User: A lysine sits on a loop of my target, a glyoxalase/fosfomycin resistance/dioxygenase domain-containing protein, and an antibody Fv is modelled against the surface around it.

Target: MQADVFHLAYPIKDKEDTRLFYRDILGCSVGREAKNWIDFNFFGHQLSFHIRPDAFTGPSVTNDVDGKKVPVRHFGAVLDWQDWHVLRDRLVEFNIEFVIKPYIRFKGETGEQATMFFLDPSGNALEFKSFKDRSQIFAP

Starting Fv: VH: QITLKESGPTLVKPTQTLTLTCTFSGFSGPFEYINASWIRQPPGKALEWLALIRFFFKNKNNPSLKSRLTVTKDTSKNQVVLTMTNMDPVDTATYYCARTTYNYIFDYWGQGTLVTVSS VL: DIQMTQSPSSLSTSVGDRVTITCRASQGIGTDLAWYQQKPGKAPKLLIYEASTLQSGVASRFSGSGSGTDFTFTISSLQPEDVATYFCQQGFTLPATFGQGTKLEIK

A model of the two together, with the target as the first chain:
């Protein structure tokens, strides 16, 4: 059995800031919404946001990656190589601040992949990846 | 072509509050997406980054000065404003505003304004 | 805070000469390094970012290299208009920090 669409839910601080970021910068169309929540078509998947500022008052859990504090909890998509670079260029154009700047890992190797890591307005962490050889996405 | 211009007083007495304004023109897209920094250069000394104002995220101040600095943005006037409290003669410097891009790179600078702090 | 140390502090050379300036970071900064030119009484001008990427509109005689802690800025053939102070800046983490500068003069 294989799911057609992945569903994910996360908290946010402010609905209008989130709408601007996901719709206008990331290019995600808005789905259903109500007073306290909003859905997006997140690169073909359903992303649901609930307004819960209290979710952001505690300490963050992070890992050290190349001298950067990277949130353990993060989400994103694996994009094809061209789409990843199109998104990277758009994020740079809009002056999005990266936690991990866009770069190529394992360049010239079998597992060659692009990655970039940034925060949304609420502080939710996003990671977008791409594999030069897409057969490597699930490789052991 | 984007241009930045600093404005404000050139002479301030010790303990007074300095307010500097950076006016942007010639930029593309909405002003609210622009990230900006204030940077100063004491005469004959290295540049010192002061503060960063960002669209989606909290502003950042240099930790050595953080309680003295406030940075705000007025999108209706295309301005970024620095307020620095309790000025001291050691704060005498040329103050620059700069557009901040690709995290912490300063690709366009204003001409700078010399602020002298003396009694 | 990440300290940036430049060498030399000043340099006097002839038109047409190759100029080399080095910059060392107190910890690894990947390629998050920029080079600026500042003429007397003027604002800094960005020349190079990400250690080696030339800013748009900057002459091709300027170049940069390095990663980690050790970085090099080069002018392949010095021109009269290149008389200025040059400095590096790390953009790896805040506070952003600058080298003390290298004053370049023509003999």
């Amino acid at each position: 059995m294989q799911a057609d669409v992945f569903h994910l839910a996360y908290p946010i601080k402010d609905k209008e800031d989130t709408r601007l970021f996901y719709r206008d910068i990331l290019g995600c169309s808005v789905g259903r919404e109500a007073k306290n929540w909003i859905d997006f078509n997140f690169f073909g998947h359903q992303l649901s946001f609930h307004i819960r500022p209290d979710a952001f008052t505690g300490p963050s859990v992070t890992n050290d990656v190349d001298g950067k504090k990277v949130p353990v909890r993060h989400f994103g998509a694996v994009l094809d190589w061209q789409d990843w670079h199109v998104l990277r260029d758009r994020l740079v154009e809009f002056n999005i601040e990266f936690v991990i700047k866009p770069y190529i890992r394992f360049k010239g190797e079998t597992g060659e992949q692009a990655t970039m890591f940034f925060l949304d307005p609420s502080g939710n962490a996003l990671e977008f990846k791409s594999f030069k050889d897409r057969s490597q996405i699930f490789a052991p | 072509q984007i241009t930045l211009k600093e404005s404000g007083p050139t002479l301030v007495k010790p303990t007074q509050t300095l307010t500097l304004t950076c006016t942007f023109s010639g930029f593309s897209g909405p002003f609210e997406y622009i990230n900006a920094s204030w940077i100063r250069q004491p005469p004959g000394k290295a540049l010192e980054w002061l503060a960063l104002i960002r669209f989606f995220f909290k502003n950042k101040n240099n930790p050595s000065l953080k309680s003295r600095l406030t940075v705000t943005k007025d999108t209706s006037k295309n301005q970024v404003v620095l307020t620095m409290t309790n000025m001291d003669p050691v704060d005498t410097a040329t103050y620059y505003c700069a557009r901040t891009t690709y995290n912490y790179i300063f690709d366009y600078w204003g001409q700078g304004t010399l602020v002298t702090v003396s009694s | 805070d990440i300290q940036m140390t430049q060498s030399p502090s000043s340099l006097s050379t002839s038109v047409g000469d190759r100029v080399t300036i080095t910059c060392r970071a107190s910890q690894g900064i990947g390629t998050d390094l920029a080079w600026y030119q500042q003429k007397p009484g003027k604002a800094p001008k960005l020349l190079i970012y990400e250690a080696s990427t030339l800013q748009s509109g900057v002459a091709s005689r300027f170049s940069g290299s390095g990663s980690g802690t050790d970085f090099t800025f080069t002018i392949s053939s010095l021109q009269p208009e290149d008389v200025a102070t040059y400095f590096c800046q790390q953009g790896f983490t805040l506070p952003a920090t600058f080298g003390q500068g290298t004053k370049l003069e023509i003999k």

How do we compare mutations?

Expert: Each design is compared with the working design, the best one so far. All structures and effects here come from computation, and none from experiment. HC and LC mark the antibody's heavy and light chains, numbered sequentially rather than by an antibody scheme. Your lysine is target K101.

User: LC T53 has no steady target contact, while LC F92 rests against target G67 and K68. Is binding predicted to be weaker or stronger with LC T53I/F92Y?

Expert: Much weaker. The antibody cannot be placed reliably, so the contacts offer no explanation, and neither mutation can be blamed alone.

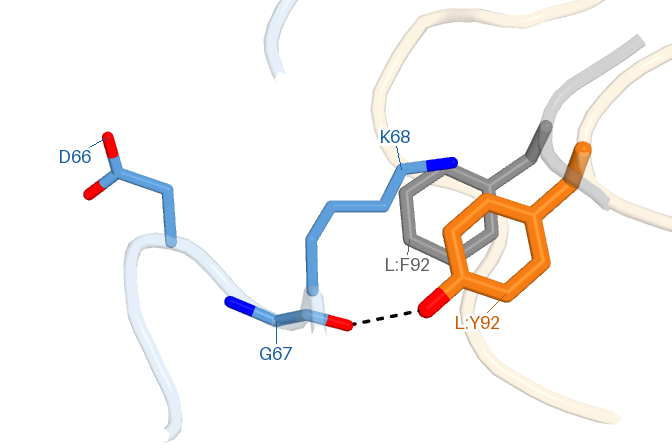
LC F92Y with target D66, G67 and K68, showing the old side chain in gray, the new in orange and target residues in blue. In every panel, a dashed line is a polar contact in that particular model; only those that persist from model to model count as bonds in the text.

User: HC N35, in CDR-H1, hydrogen-bonds to the backbone of target N95. Would HC N35R be expected to disrupt binding?

Expert: Yes, predicted binding is severely disrupted, with no dependable model of the complex. Arginine may be too long for a spot where a short amide reaches the target backbone.

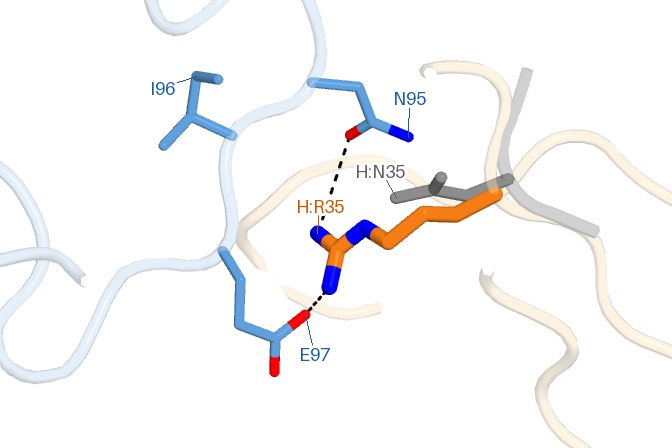
HC N35R with target N95, I96 and E97.

User: HC Y102, in CDR-H3, lies against target V92 and K101. Is HC Y102F predicted to be affinity-enhancing, affinity-reducing or neutral?

Expert: Strongly affinity-reducing in the prediction, and the binding geometry becomes uncertain. Only a hydroxyl is removed, which suggests it matters, though the contacts don't show why.

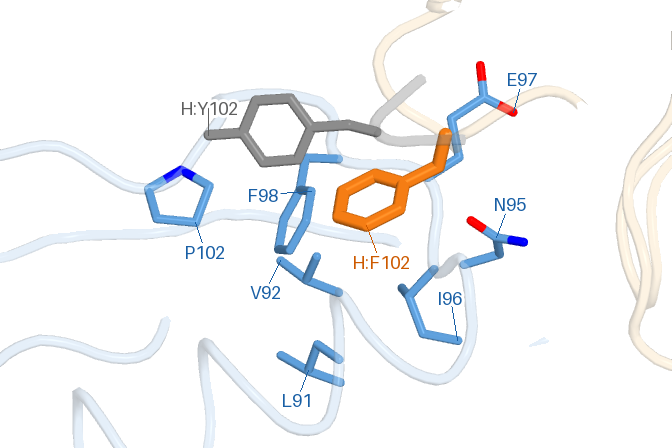
HC Y102F laid onto the earlier design's pose, with target L91, V92, N95, I96, E97, F98 and P102.

User: HC N103 touches target E97, F98 and K101 and hydrogen-bonds to the F98 backbone. What is the computed binding consequence of HC N103Q?

Expert: Decline. The predicted drop is large, and no trustworthy arrangement emerges. Glutamine keeps the amide, but its extra methylene may spoil a close fit.

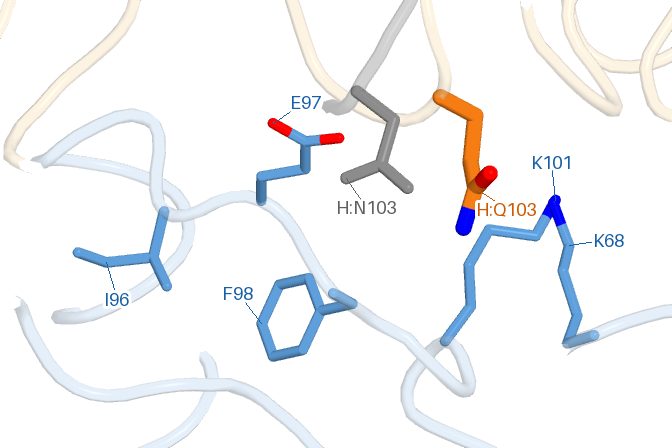
HC N103Q with target K68, I96, E97, F98 and K101.

User: In CDR-H2, HC F56 contacts target L20, F21, I25, I96 and P121, and HC F57 contacts target L119 and D120. Which word fits predicted binding for HC F56V/F57A, stronger or weaker?

Expert: Weaker, by a wide margin, with no convincing placement. The smaller side chains probably cannot cover this largely hydrophobic surface, though their effects can't be separated. The starting Fv remains the working design.

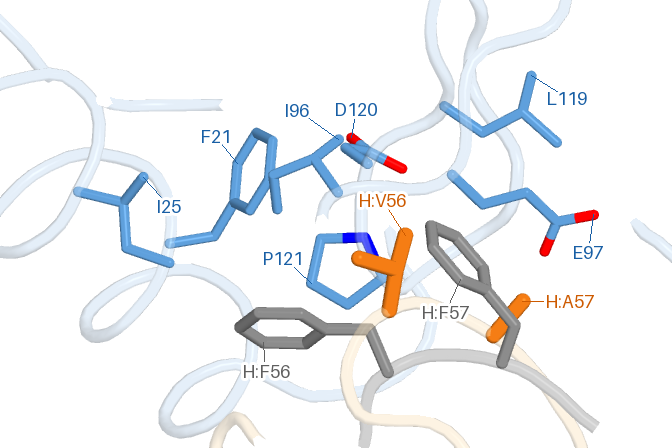
HC F56V/F57A with target F21, I25, I96, E97, L119, D120 and P121.

User: In CDR-H1, HC G29 makes no lasting contact, and HC Y33 meets target L20 and F94. Weaker or stronger in the model: the antibody with HC G29L/Y33W?

Expert: Stronger, as modelled, and both mutations enter the working design. HC L29 reaches target E93 and F94, while HC W33 keeps the tyrosine's partners. Elsewhere, HC F56 picks up target D17, HC Y102 meets target F98, and the HC T100 backbone hydrogen-bonds to target N95. More nonpolar surface around target F94 plausibly helps, but the credit belongs to the pair.

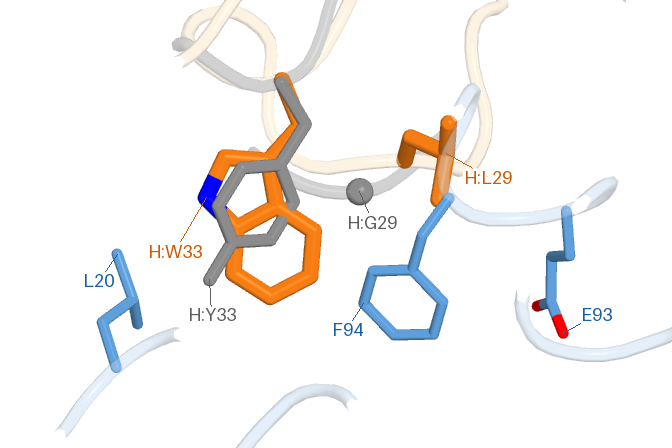
HC G29L/Y33W with target L20, E93 and F94.

User: LC G91, in CDR-L3, only grazes target K101. Would LC G91D disrupt predicted binding?

Expert: No, it enhances predicted binding and is carried forward. LC D91 forms a salt bridge with target K101, and HC W33 gains target I25, although the HC F56 contact with target D17 and the HC T100 hydrogen bond disappear. Pairing a carboxylate with the lysine's positive charge likely outweighs those losses.

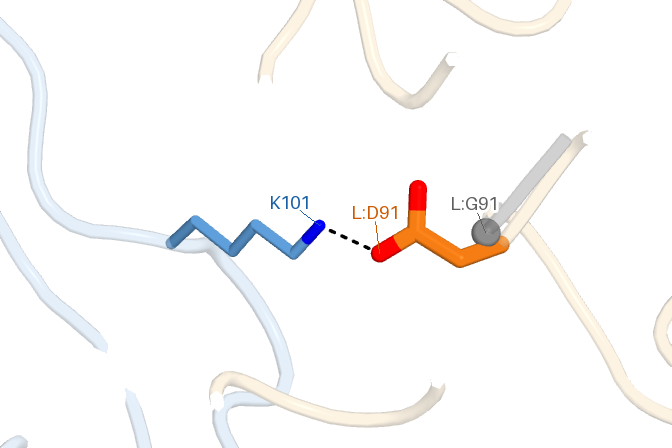
LC G91D with target K101.

User: HC F55 leans on target L20. How would you classify the expected effect of HC F55W on affinity?

Expert: Neutral in the prediction, so the working design keeps phenylalanine. The tryptophan touches target I25 instead, while HC W33 and F56 lose that residue. The target D17 contact and the HC T100 hydrogen bond return. The larger ring seems merely to redistribute contacts.

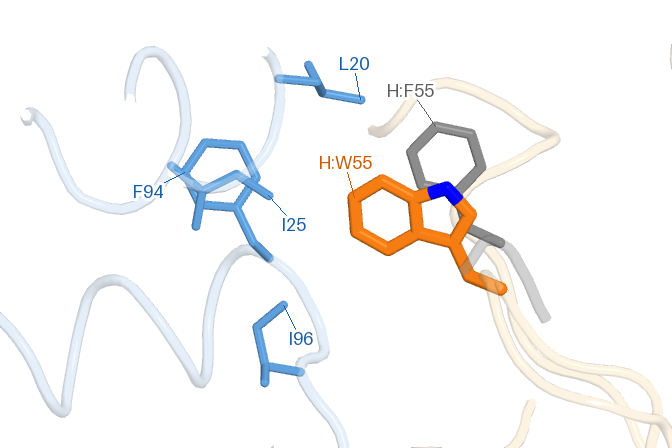
HC F55W with target L20, I25, F94 and I96.

User: HC T101 hydrogen-bonds to target N95, and HC Y104 both lies against and hydrogen-bonds to target E97. What verdict describes modelled binding with HC T101S/Y104A?

Expert: Decline, and a steep one. HC S101 hardly reaches target N95, and HC A104 has no stable contact. HC Y102 also loses target V92 and P102, and HC N103 stops packing against target F98. Together, the mutations appear to loosen much of CDR-H3.

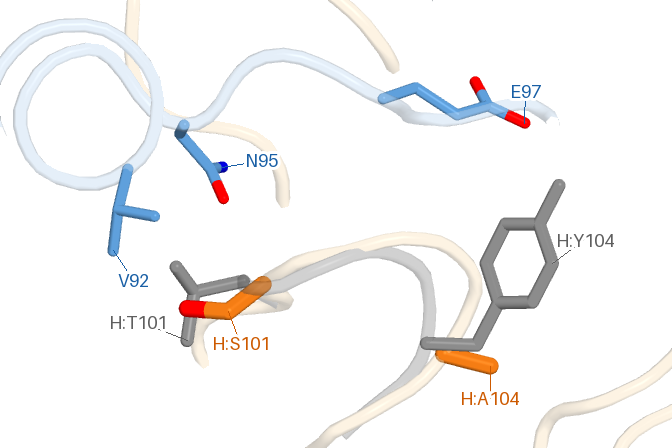
HC T101S/Y104A with target V92, N95 and E97.

User: Return to HC N103, which sits against target E97, F98 and K101 and bonds to the F98 backbone. Pick the word for predicted binding with HC N103R: stronger or weaker?

Expert: Far weaker. Arginine retains the backbone hydrogen bond and the target K101 contact, but loses packing with target E97 and F98 and brings positive charge near target K68. Repulsion may contribute, yet neutral glutamine also fares badly, so length is the likelier shared problem.

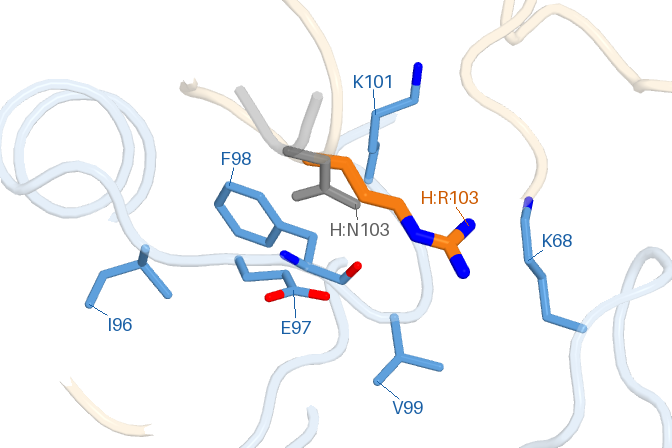
HC N103R with target K68, I96, E97, F98, V99 and K101.

User: HC W33 covers target L20, I25 and F94, while HC T100 just brushes target N95. Is HC W33K/T100H expected to bind more weakly or more strongly?

Expert: More weakly, by the prediction. HC K33 retains only target F94. The HC H100 backbone hydrogen-bonds to target N95 and HC N35 packs against it, but HC T101 loses its bond there. Lysine probably suits the hydrophobic patch poorly, though the histidine may share the blame.

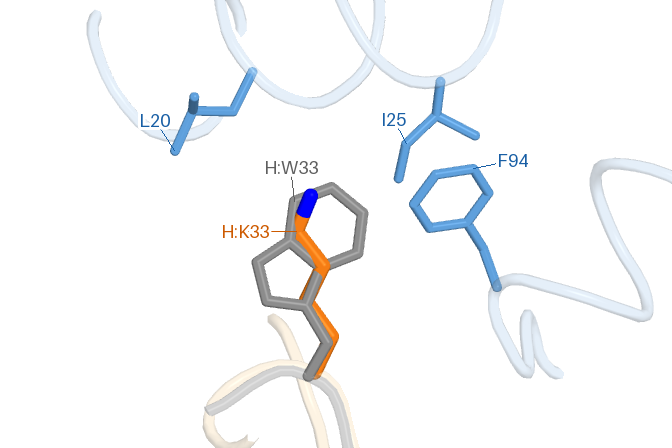
HC W33K with target L20, I25 and F94.

User: HC T101Y replaces the threonine that hydrogen-bonds to target N95. Would it disrupt binding in the model?

Expert: No, modelled binding improves, and the working design takes this mutation. HC Y101 lies against target V92 and N95, while the backbones of HC T100 and Y102 gain hydrogen bonds to that asparagine. Ring packing and backbone bonding apparently more than replace the threonine's bond.

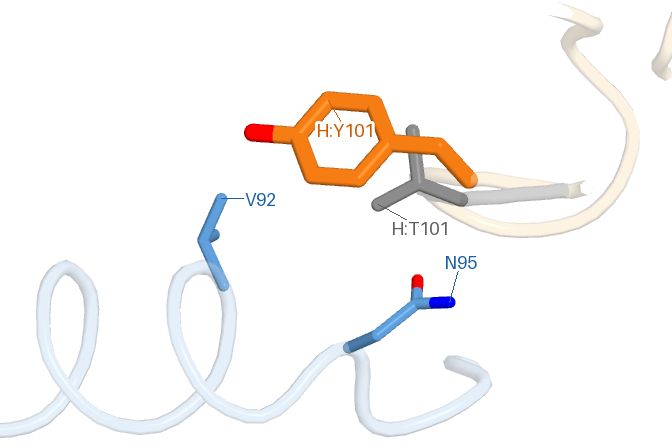
HC T101Y with target V92 and N95.

User: HC W33G removes the side chain that spans target L20, I25 and F94. Is it computed to be affinity-enhancing, affinity-reducing or neutral?

Expert: Affinity-reducing, as computed. Glycine makes no consistent target contact. This single mutation suggests that the tryptophan's packing contributes, without showing whether tryptophan beats the original tyrosine.

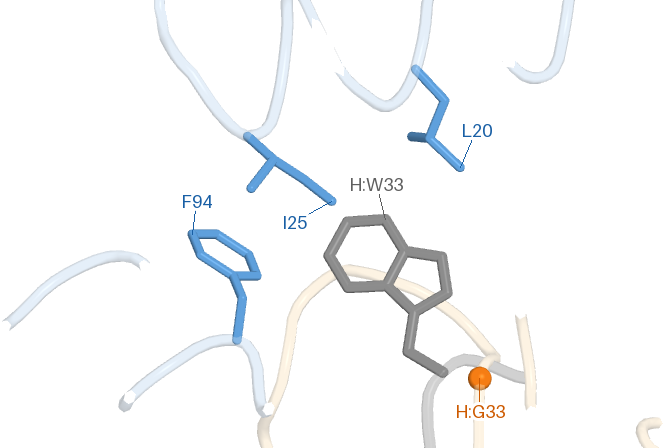
HC W33G with target L20, I25 and F94.

User: LC D32, in CDR-L1, touches target K101 and forms a salt bridge with it. What is the predicted effect of LC D32Q on binding?

Expert: None, or nearly so, and the aspartate stays. Glutamine still touches target K101 and hydrogen-bonds to target K68, while the HC Y102 backbone gains a bond to target K101. These may offset the lost salt bridge, especially with LC D91 still present.

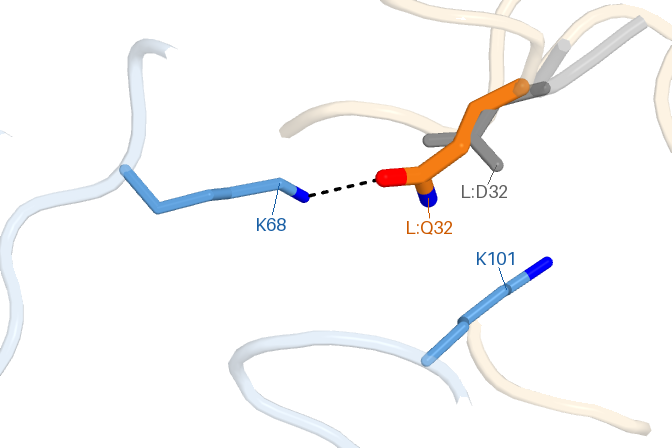
LC D32Q with target K68 and K101.

User: LC F92 rests on target G67 and K68, and its backbone hydrogen-bonds to the latter. For LC F92Y alone, which describes expected binding, stronger or weaker?

Expert: Neither; it is predicted to be about equal, so phenylalanine stays. Tyrosine preserves the interactions with target K68 and hydrogen-bonds to the target G67 backbone, with no evident benefit. This casts suspicion on LC T53I in the earlier pair, although the surrounding design differs.

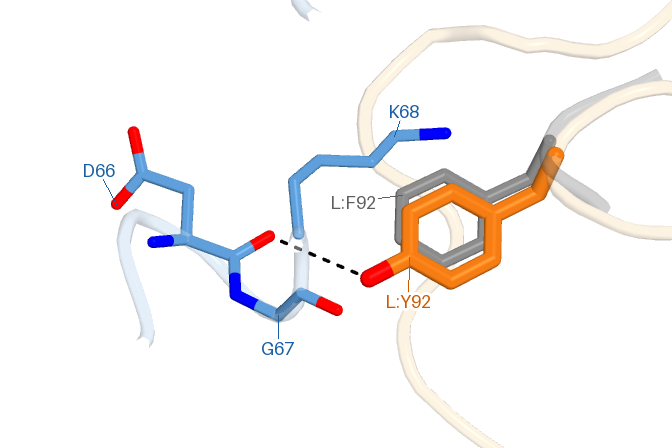
LC F92Y with target D66, G67 and K68.

User: Which design is best overall?

Expert: The one carrying HC G29L/Y33W/T101Y and LC G91D. It is predicted to bind far better than the starting Fv, and its interface is modelled with confidence.

Its sequence: VH: QITLKESGPTLVKPTQTLTLTCTFSGFSLPFEWINASWIRQPPGKALEWLALIRFFFKNKNNPSLKSRLTVTKDTSKNQVVLTMTNMDPVDTATYYCARTYYNYIFDYWGQGTLVTVSS VL: DIQMTQSPSSLSTSVGDRVTITCRASQGIGTDLAWYQQKPGKAPKLLIYEASTLQSGVASRFSGSGSGTDFTFTISSLQPEDVATYFCQQDFTLPATFGQGTKLEIK

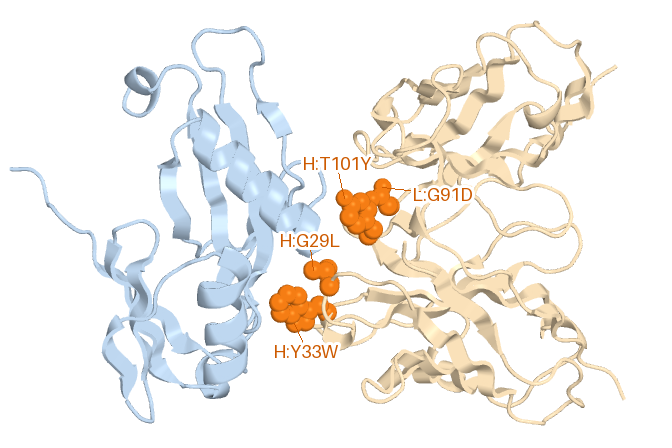
The whole final complex, with the target in pale blue, the antibody in pale orange and side chains that differ from the start as orange spheres.

User: What does this target want from a binder?

Expert: The predictions favor bulky nonpolar side chains over target L20, F21, I25, F94, L119 and P121, supplied by HC L29, W33, F55, F56 and F57. They also favor acidic partners for target K101, supplied by LC D32, E50 and D91, although glutamine can stand in at LC 32.

Along target V92 to P102, the preference is for a closely fitted CDR-H3: tyrosines at HC 101, 102 and 104, backbone hydrogen bonds to target N95, and a short asparagine at HC 103 meeting the target F98 backbone. Target E97 takes a salt bridge from HC R54 and a hydrogen bond from HC Y104.

HC 55 and LC 92 tolerate the alternative aromatics tried. The predictions argue against arginine at HC 35, longer side chains at HC 103, removing the HC Y102 hydroxyl, stripping the ring from HC 33, and shrinking either the HC 56/57 pair or the HC 101/104 pair.